Nanobody design review: RNA-binding S4 domain-containing protein

The target was an RNA-binding S4 domain-containing protein.

Target sequence: METPDKCRIDKWLWAVRLFKTRSVAAEAVSSGKVKVDGDNVKSAYLLTVGRTVTIRKGPVTYTYLVKGLIEKRVGAPIAVTMYDDQTPEDELLKLQVKELLPTAFRPRGTGRPTKKERRDIDRYRGSE

Starting nanobody, numbered sequentially along the chain: EVQLVESGGGLVQAGGSLRLSCVASGIISSNSALAWYRQPPGNERDWVATIFLGNTGYADSVKGRFTVSRDNAKNTLYLQMNSLEPEDTATYYCWDNQYDIWGQGTLVTVSS

A model of the two together, with the target as the first chain:
């Protein structure tokens, strides 16, 4: 089966599980929280392999290198093959300030916490 | 009638290495996702590594130590496991996304 050479960024963000829904992904792109190679783009921007996607989520800006394109939402173990998480440690330290204050928590999408860890912490903290 | 058969499990000392194989007995698309999972004794099955469209992904607990690869000519999925720890002790399963099928598993025991 052939894979697409280009994919809408809002569709890709949803397909690789970086956003829960396509409309939330499109909103994040349109509001400038998601950038491609440092530039604002429209939600219909056609993404290609090798682009760098940044996502601002709270105090942290996450950085992802696009490794592959898919147009259907897949499970997390497959989704993580489609990008390389290149978020600098300095950005991740912003979450670790909360860990030094005993209730620190990292959101899903950083590639660090497990689903079990996130669920337990989310119930306690109410994040999501 | 596609079947997956794992092999290569066994007893190994901590710090050692082991290579697992998973041979498919039927046609599996080169574009199919193939993955390794493991089930530690008394625990749930955990994701380990996936290969999909020539790209790989790993659970945080195995990054840098494990390498998943695929030989399409031999219809075989591999898992190279280095720097093994007792916590890696589990039954290892291969999984094919196209048919949603599992192998029977191969036991890996890492002794301290």

All structures and outcomes here were computed by a structure prediction model, and none was tested experimentally.

1. The first candidate carried G57->Q in CDR2, where the glycine only grazed target V80 and T81. Judged against the parent sequence, here the starting nanobody, its predicted hold on the target was far looser. The model could not place it with confidence, perhaps because a long polar side chain had no room so close to the target's helix.

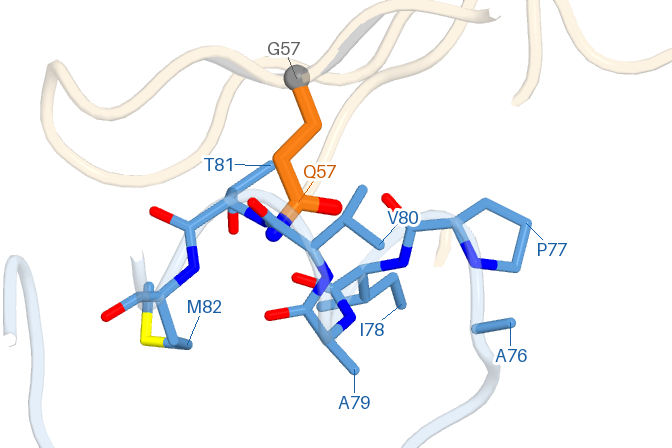
G57->Q overlaid on the parent pose near target V80 and T81, with the old side chain in gray, the new one in orange and target residues in blue. Each close-up shows one of several predicted models, with close polar atoms joined by dashes; only those that persist from model to model count as bonds in the text.

2. G57->F put an aromatic ring at the same lightly touching position. As a result, much of the predicted affinity was lost, and no reliable pose emerged. A hydrophobic side chain did not rescue the substitution, which suggested that bulk was a problem in itself.

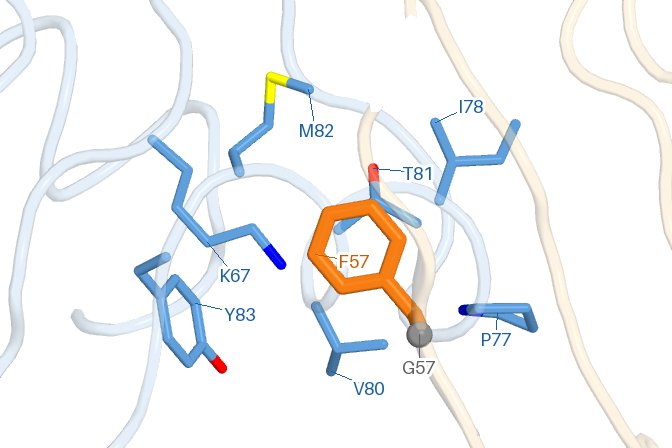
G57->F overlaid on the parent pose near target V80, T81 and M82.

3. T56->H changed a CDR2 residue whose backbone hydrogen-bonded to target K67. Versus the parent sequence, this candidate was predicted to be about an equally good binder, and it was not kept. Histidine made the same bond and added nothing, as might be expected of a contact that used the main chain.

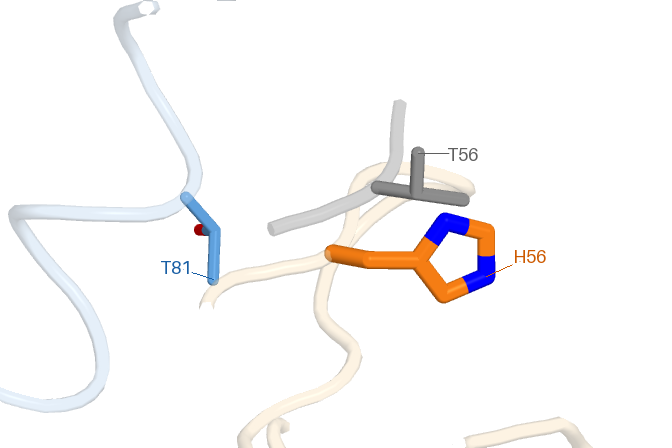
Position 56 with T56->H, beside target T81.

4. N55->L replaced a CDR2 asparagine that hydrogen-bonded to the backbone of target K67 and lay against K67 and T81. By the model's reckoning, the candidate was a much weaker binder than the parent sequence. Its placement was uncertain. Leucine is close to asparagine in size but has no polar group, so the missing hydrogen bond was a likely cause.

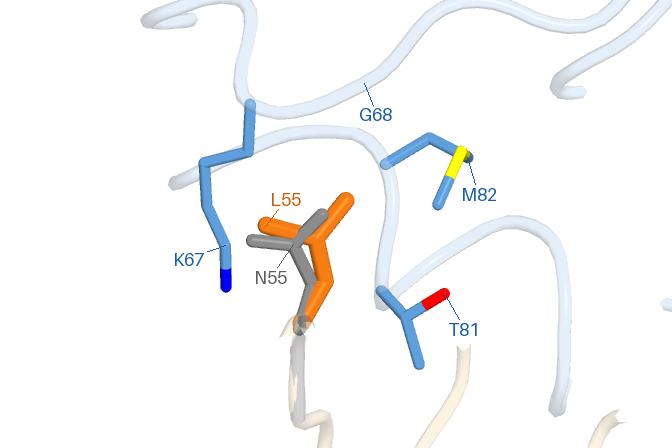
N55->L overlaid on the parent pose near target K67 and T81.

5. T50->H altered a CDR2 threonine that hydrogen-bonded to the backbone of target P77 and touched P77, I78 and T81. The candidate's computed hold was far looser than that of the parent sequence, with no dependable pose. Histidine can form hydrogen bonds too, but its ring probably could not reproduce threonine's compact fit against the helix.

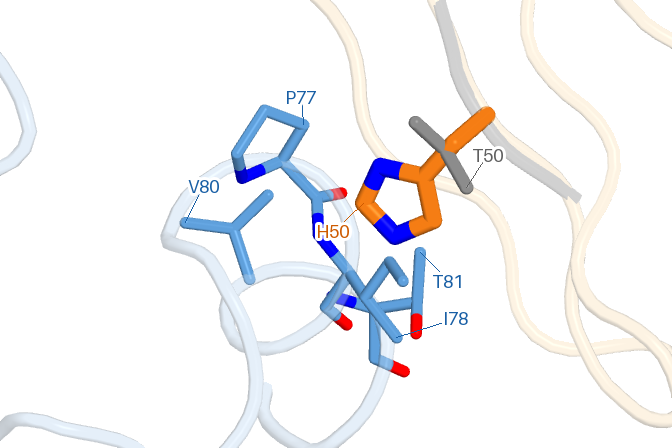
T50->H overlaid on the parent pose near target P77, I78 and T81.

6. G57->S placed a small polar side chain where glycine brushed target V80 and T81. The change cost a great deal of predicted affinity and left the binding mode unresolved. Size alone seemed an incomplete explanation: a hydroxyl may have been poorly suited to this spot, or the loop may have depended on glycine's flexibility.

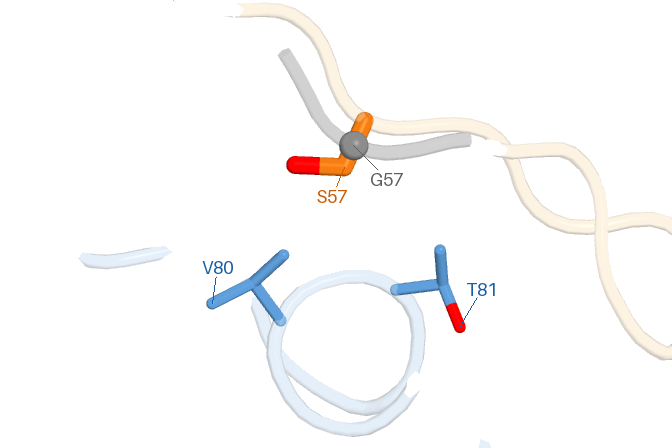
G57->S beside target V80 and T81.

7. T56->D introduced a negative charge at the residue whose backbone bonded to target K67. The model rated this candidate a stronger binder than the parent sequence, and it became the new parent. The pose shifted, the backbone bond remained, and D56 formed a salt bridge with K67. Complementing the lysine's positive charge plausibly supplied what threonine and histidine had not.

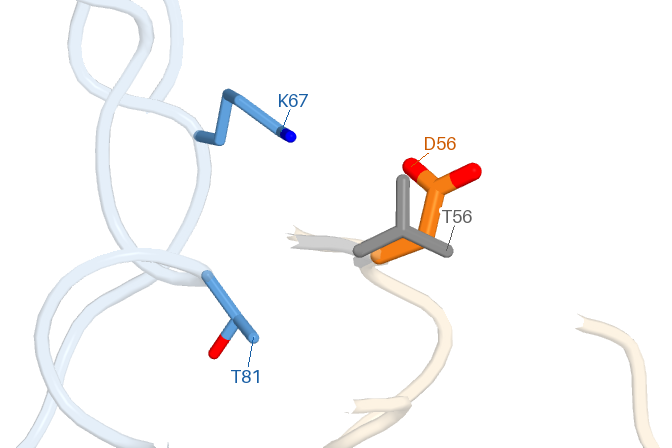
T56->D with target K67 and T81.

8. F52->L changed the CDR2 ring that rested on target I70, I78, T81 and M82. By the model's reckoning, the candidate bound far more weakly than the parent sequence, and it could not be positioned reliably. Leucine preserved the hydrophobic character but probably lacked the breadth to cover this largely nonpolar patch.

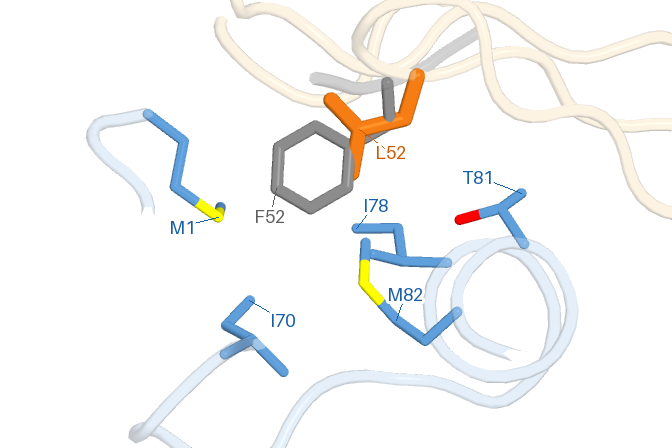
F52->L among target I70, I78, T81 and M82.

9. G57->A added a methyl group to the glycine, which in the D56 parent made only glancing contact with target T81. The predicted hold was firmer than that of the parent sequence, and the change was carried forward. A57 packed against both V80 and T81, while the pose shifted and the salt bridge from D56 to target K67 disappeared.

A methyl group may have filled a shallow gap unsuited to anything larger or more polar. However, glutamine, phenylalanine and serine had been tried with threonine at position 56, so the comparison was imperfect.

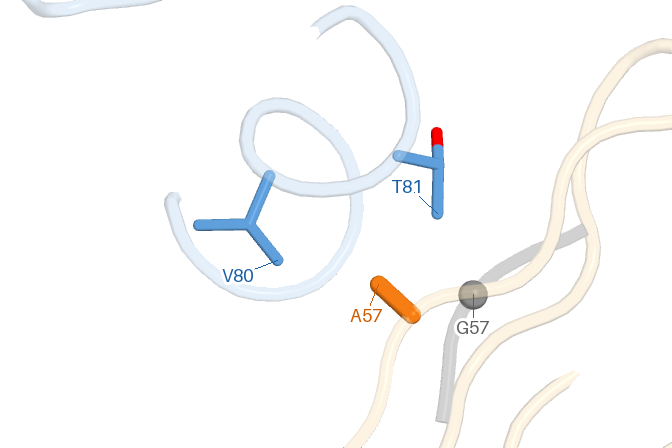
G57->A beside target V80 and T81.

10. D56->T restored the original threonine, replacing an aspartate that by then contacted target K67 only through its backbone. With this reversal, predicted affinity fell steeply. The backbone bond survived in a shifted pose, so the contacts did not explain the loss. Aspartate may still have attracted the lysine at longer range, or favored a useful loop shape next to A57.

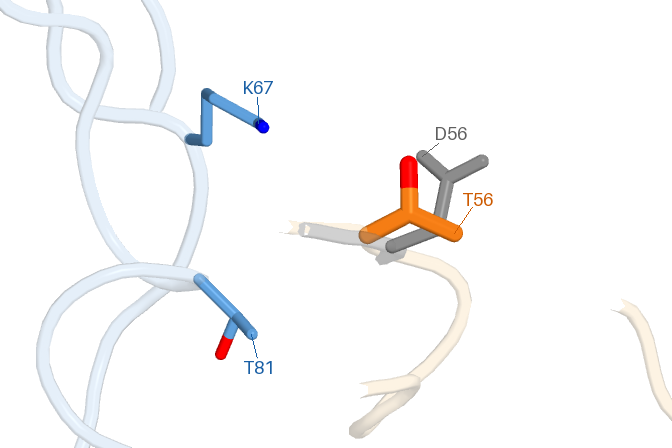
D56->T with target K67 and T81.

11. N97->D turned a CDR3 amide lying against target I78 into a carboxylate of similar shape. Versus the parent sequence, this candidate was predicted to be the stronger binder, and it took over as parent with D56 and A57 retained. The pose moved, but D97 still touched only I78, leaving no new contact to account for the gain. Attraction to the target's many basic residues was one possibility.

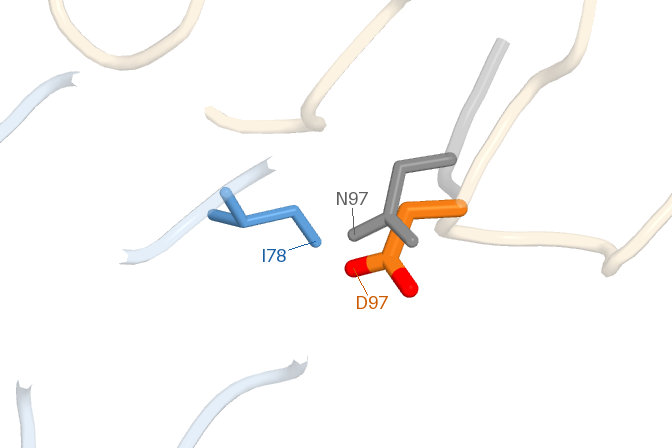
N97->D beside target I78.

12. A33->E lengthened and charged a CDR1 alanine that sat against target I78. The model judged the candidate a much weaker binder than the parent sequence and found no convincing pose. Glutamate probably crowded the isoleucine and brought a charge into a nonpolar contact.

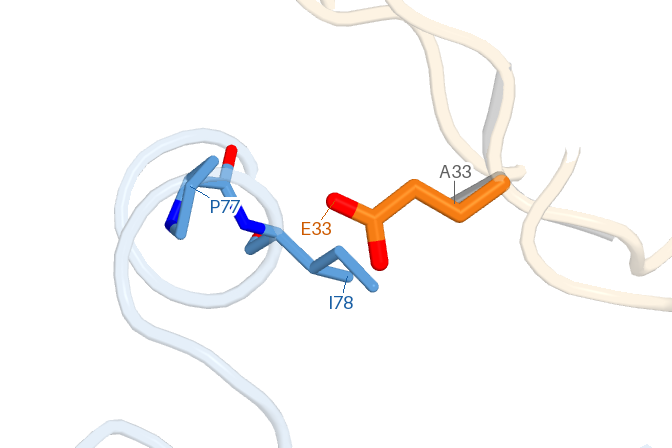
A33->E overlaid on the parent pose near target P77 and I78.

13. A33->D tried a shorter acid in place of the same alanine on target I78. Against the parent sequence, the modelled hold was far looser, and the pose was again uncertain. Aspartate is still larger than alanine and costly to shield from water. The benefit of an acid at positions 56 and 97 did not extend to this site.

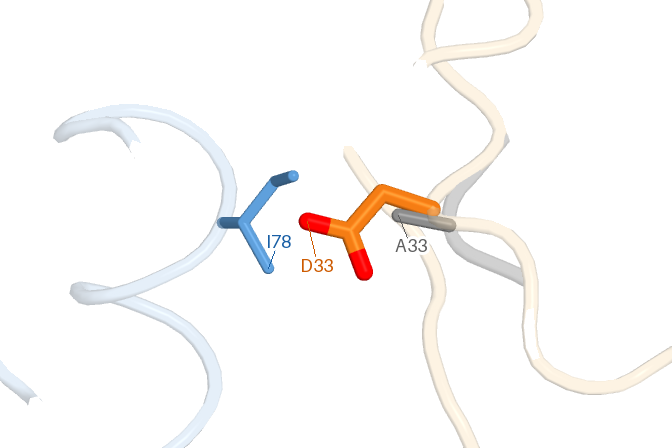
A33->D beside target I78.

14. N55->L was tried on the parent carrying D56, A57 and D97, where the asparagine bonded to the backbone of target K67 and touched K67, T81 and M82. Much predicted affinity was lost through the change. In a shifted pose, leucine kept the packing on K67 and T81 but lacked the hydrogen bond, and both it and binder L53 lost contact with M82. This suggested that the amide helped seat the surrounding loop.

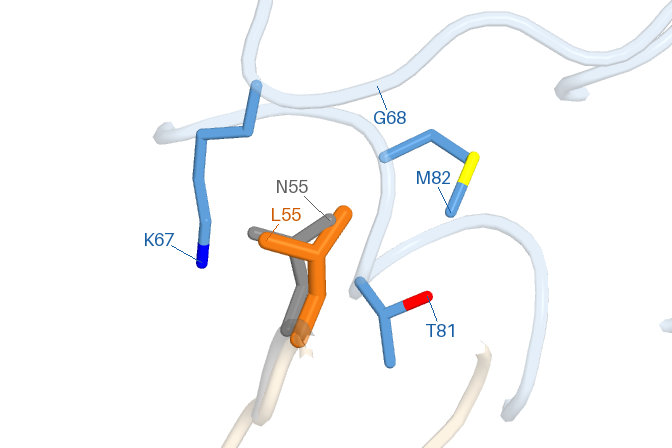
N55->L near target K67, T81 and M82.

15. N55->S exchanged that asparagine, with its bond to the target K67 backbone and its packing on K67, T81 and M82, for a shorter polar residue. The candidate was predicted to be much the weaker binder versus the parent sequence. The pose shifted and serine touched only T81. Taken with the leucine results, this implied that the position needed both a hydrogen-bonding group and enough reach.

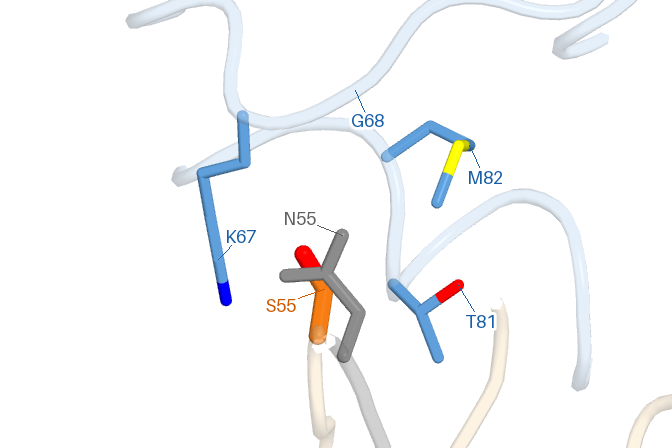
N55->S near target K67, T81 and M82.

16. T50->G removed the side chain that bonded to the backbone of target P77 and, in this parent, packed on P77 and T81. By the model's reckoning, the candidate bound far less well than the parent sequence, with no trustworthy pose. Since both enlarging and removing the side chain were costly, threonine's size and hydroxyl placement probably mattered together.

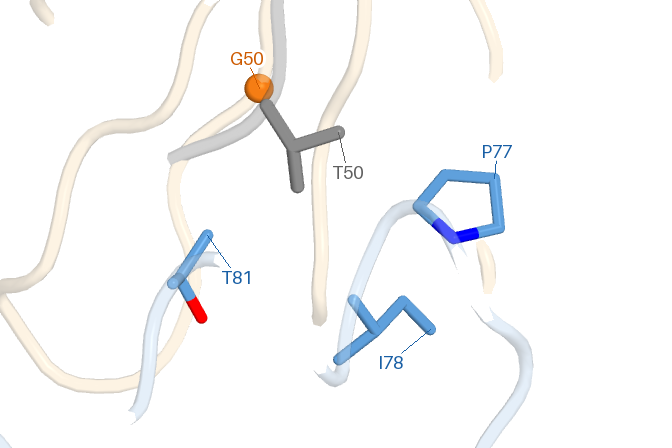
T50->G overlaid on the parent pose near target P77, I78 and T81.

17. A33->M offered target I78 a long, uncharged side chain in place of the alanine that touched it. The predicted hold was far looser than that of the parent sequence, and the model settled on no clear pose. Charge could not explain this result, so limited space was the simplest reading of all three substitutions at position 33.

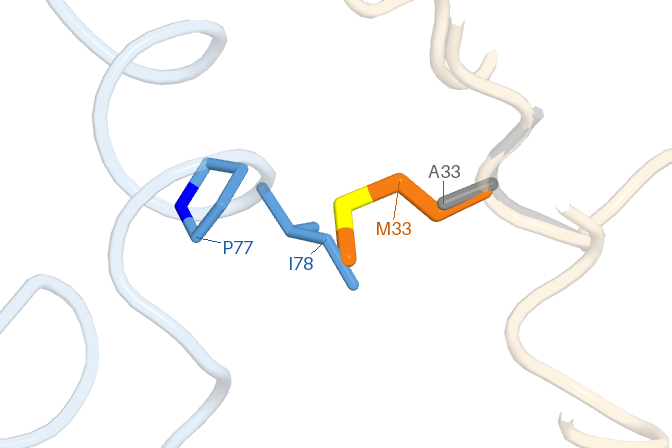
A33->M overlaid on the parent pose near target P77 and I78.

The best design was candidate 11, which combined T56->D, G57->A and N97->D. It was predicted to bind far better than the starting nanobody, although confidence in its interface was only moderate.

Final sequence: EVQLVESGGGLVQAGGSLRLSCVASGIISSNSALAWYRQPPGNERDWVATIFLGNDAYADSVKGRFTVSRDNAKNTLYLQMNSLEPEDTATYYCWDDQYDIWGQGTLVTVSS

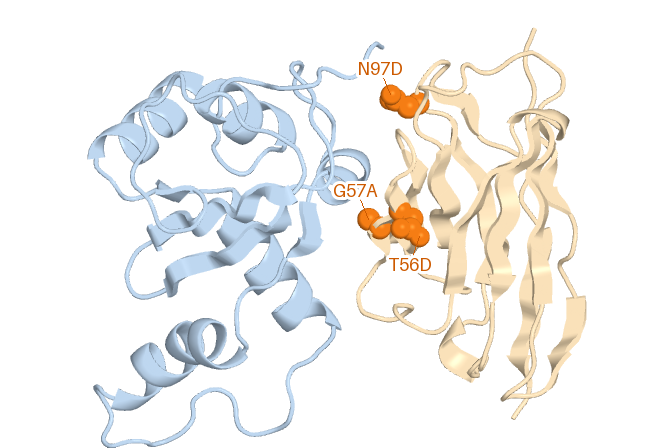
The final complex, with the target in pale blue, the nanobody in pale orange and side chains that differ from the start as orange spheres.

The predictions favored a binder that fitted closely around the target's helical residues P77, I78, V80, T81 and M82 and reached the loop residues K67 and I70. CDR2 carried most of this interface. The preferred side chains were the broad ring of F52 on the nonpolar patch, the compact hydroxyl-bearing T50 for the target P77 backbone, and the amide of N55 for the target K67 backbone.

Alanine was favored at binder position 33, against target I78, and at 57, against target V80 and T81. Aspartate was favored at 56 and 97, though neither formed a salt bridge in the final model. Other contacts were never varied: binder W47 on target P77 and V80, W95 on I78, L53 on T3 and M82, and a hydrogen bond from N31 to the M1 backbone.

The predictions argued against anything larger than alanine at 33 or 57, against replacing the ring at 52 with leucine, and against giving up the hydrogen-bonding side chains at 50 and 55 or the aspartate at 56.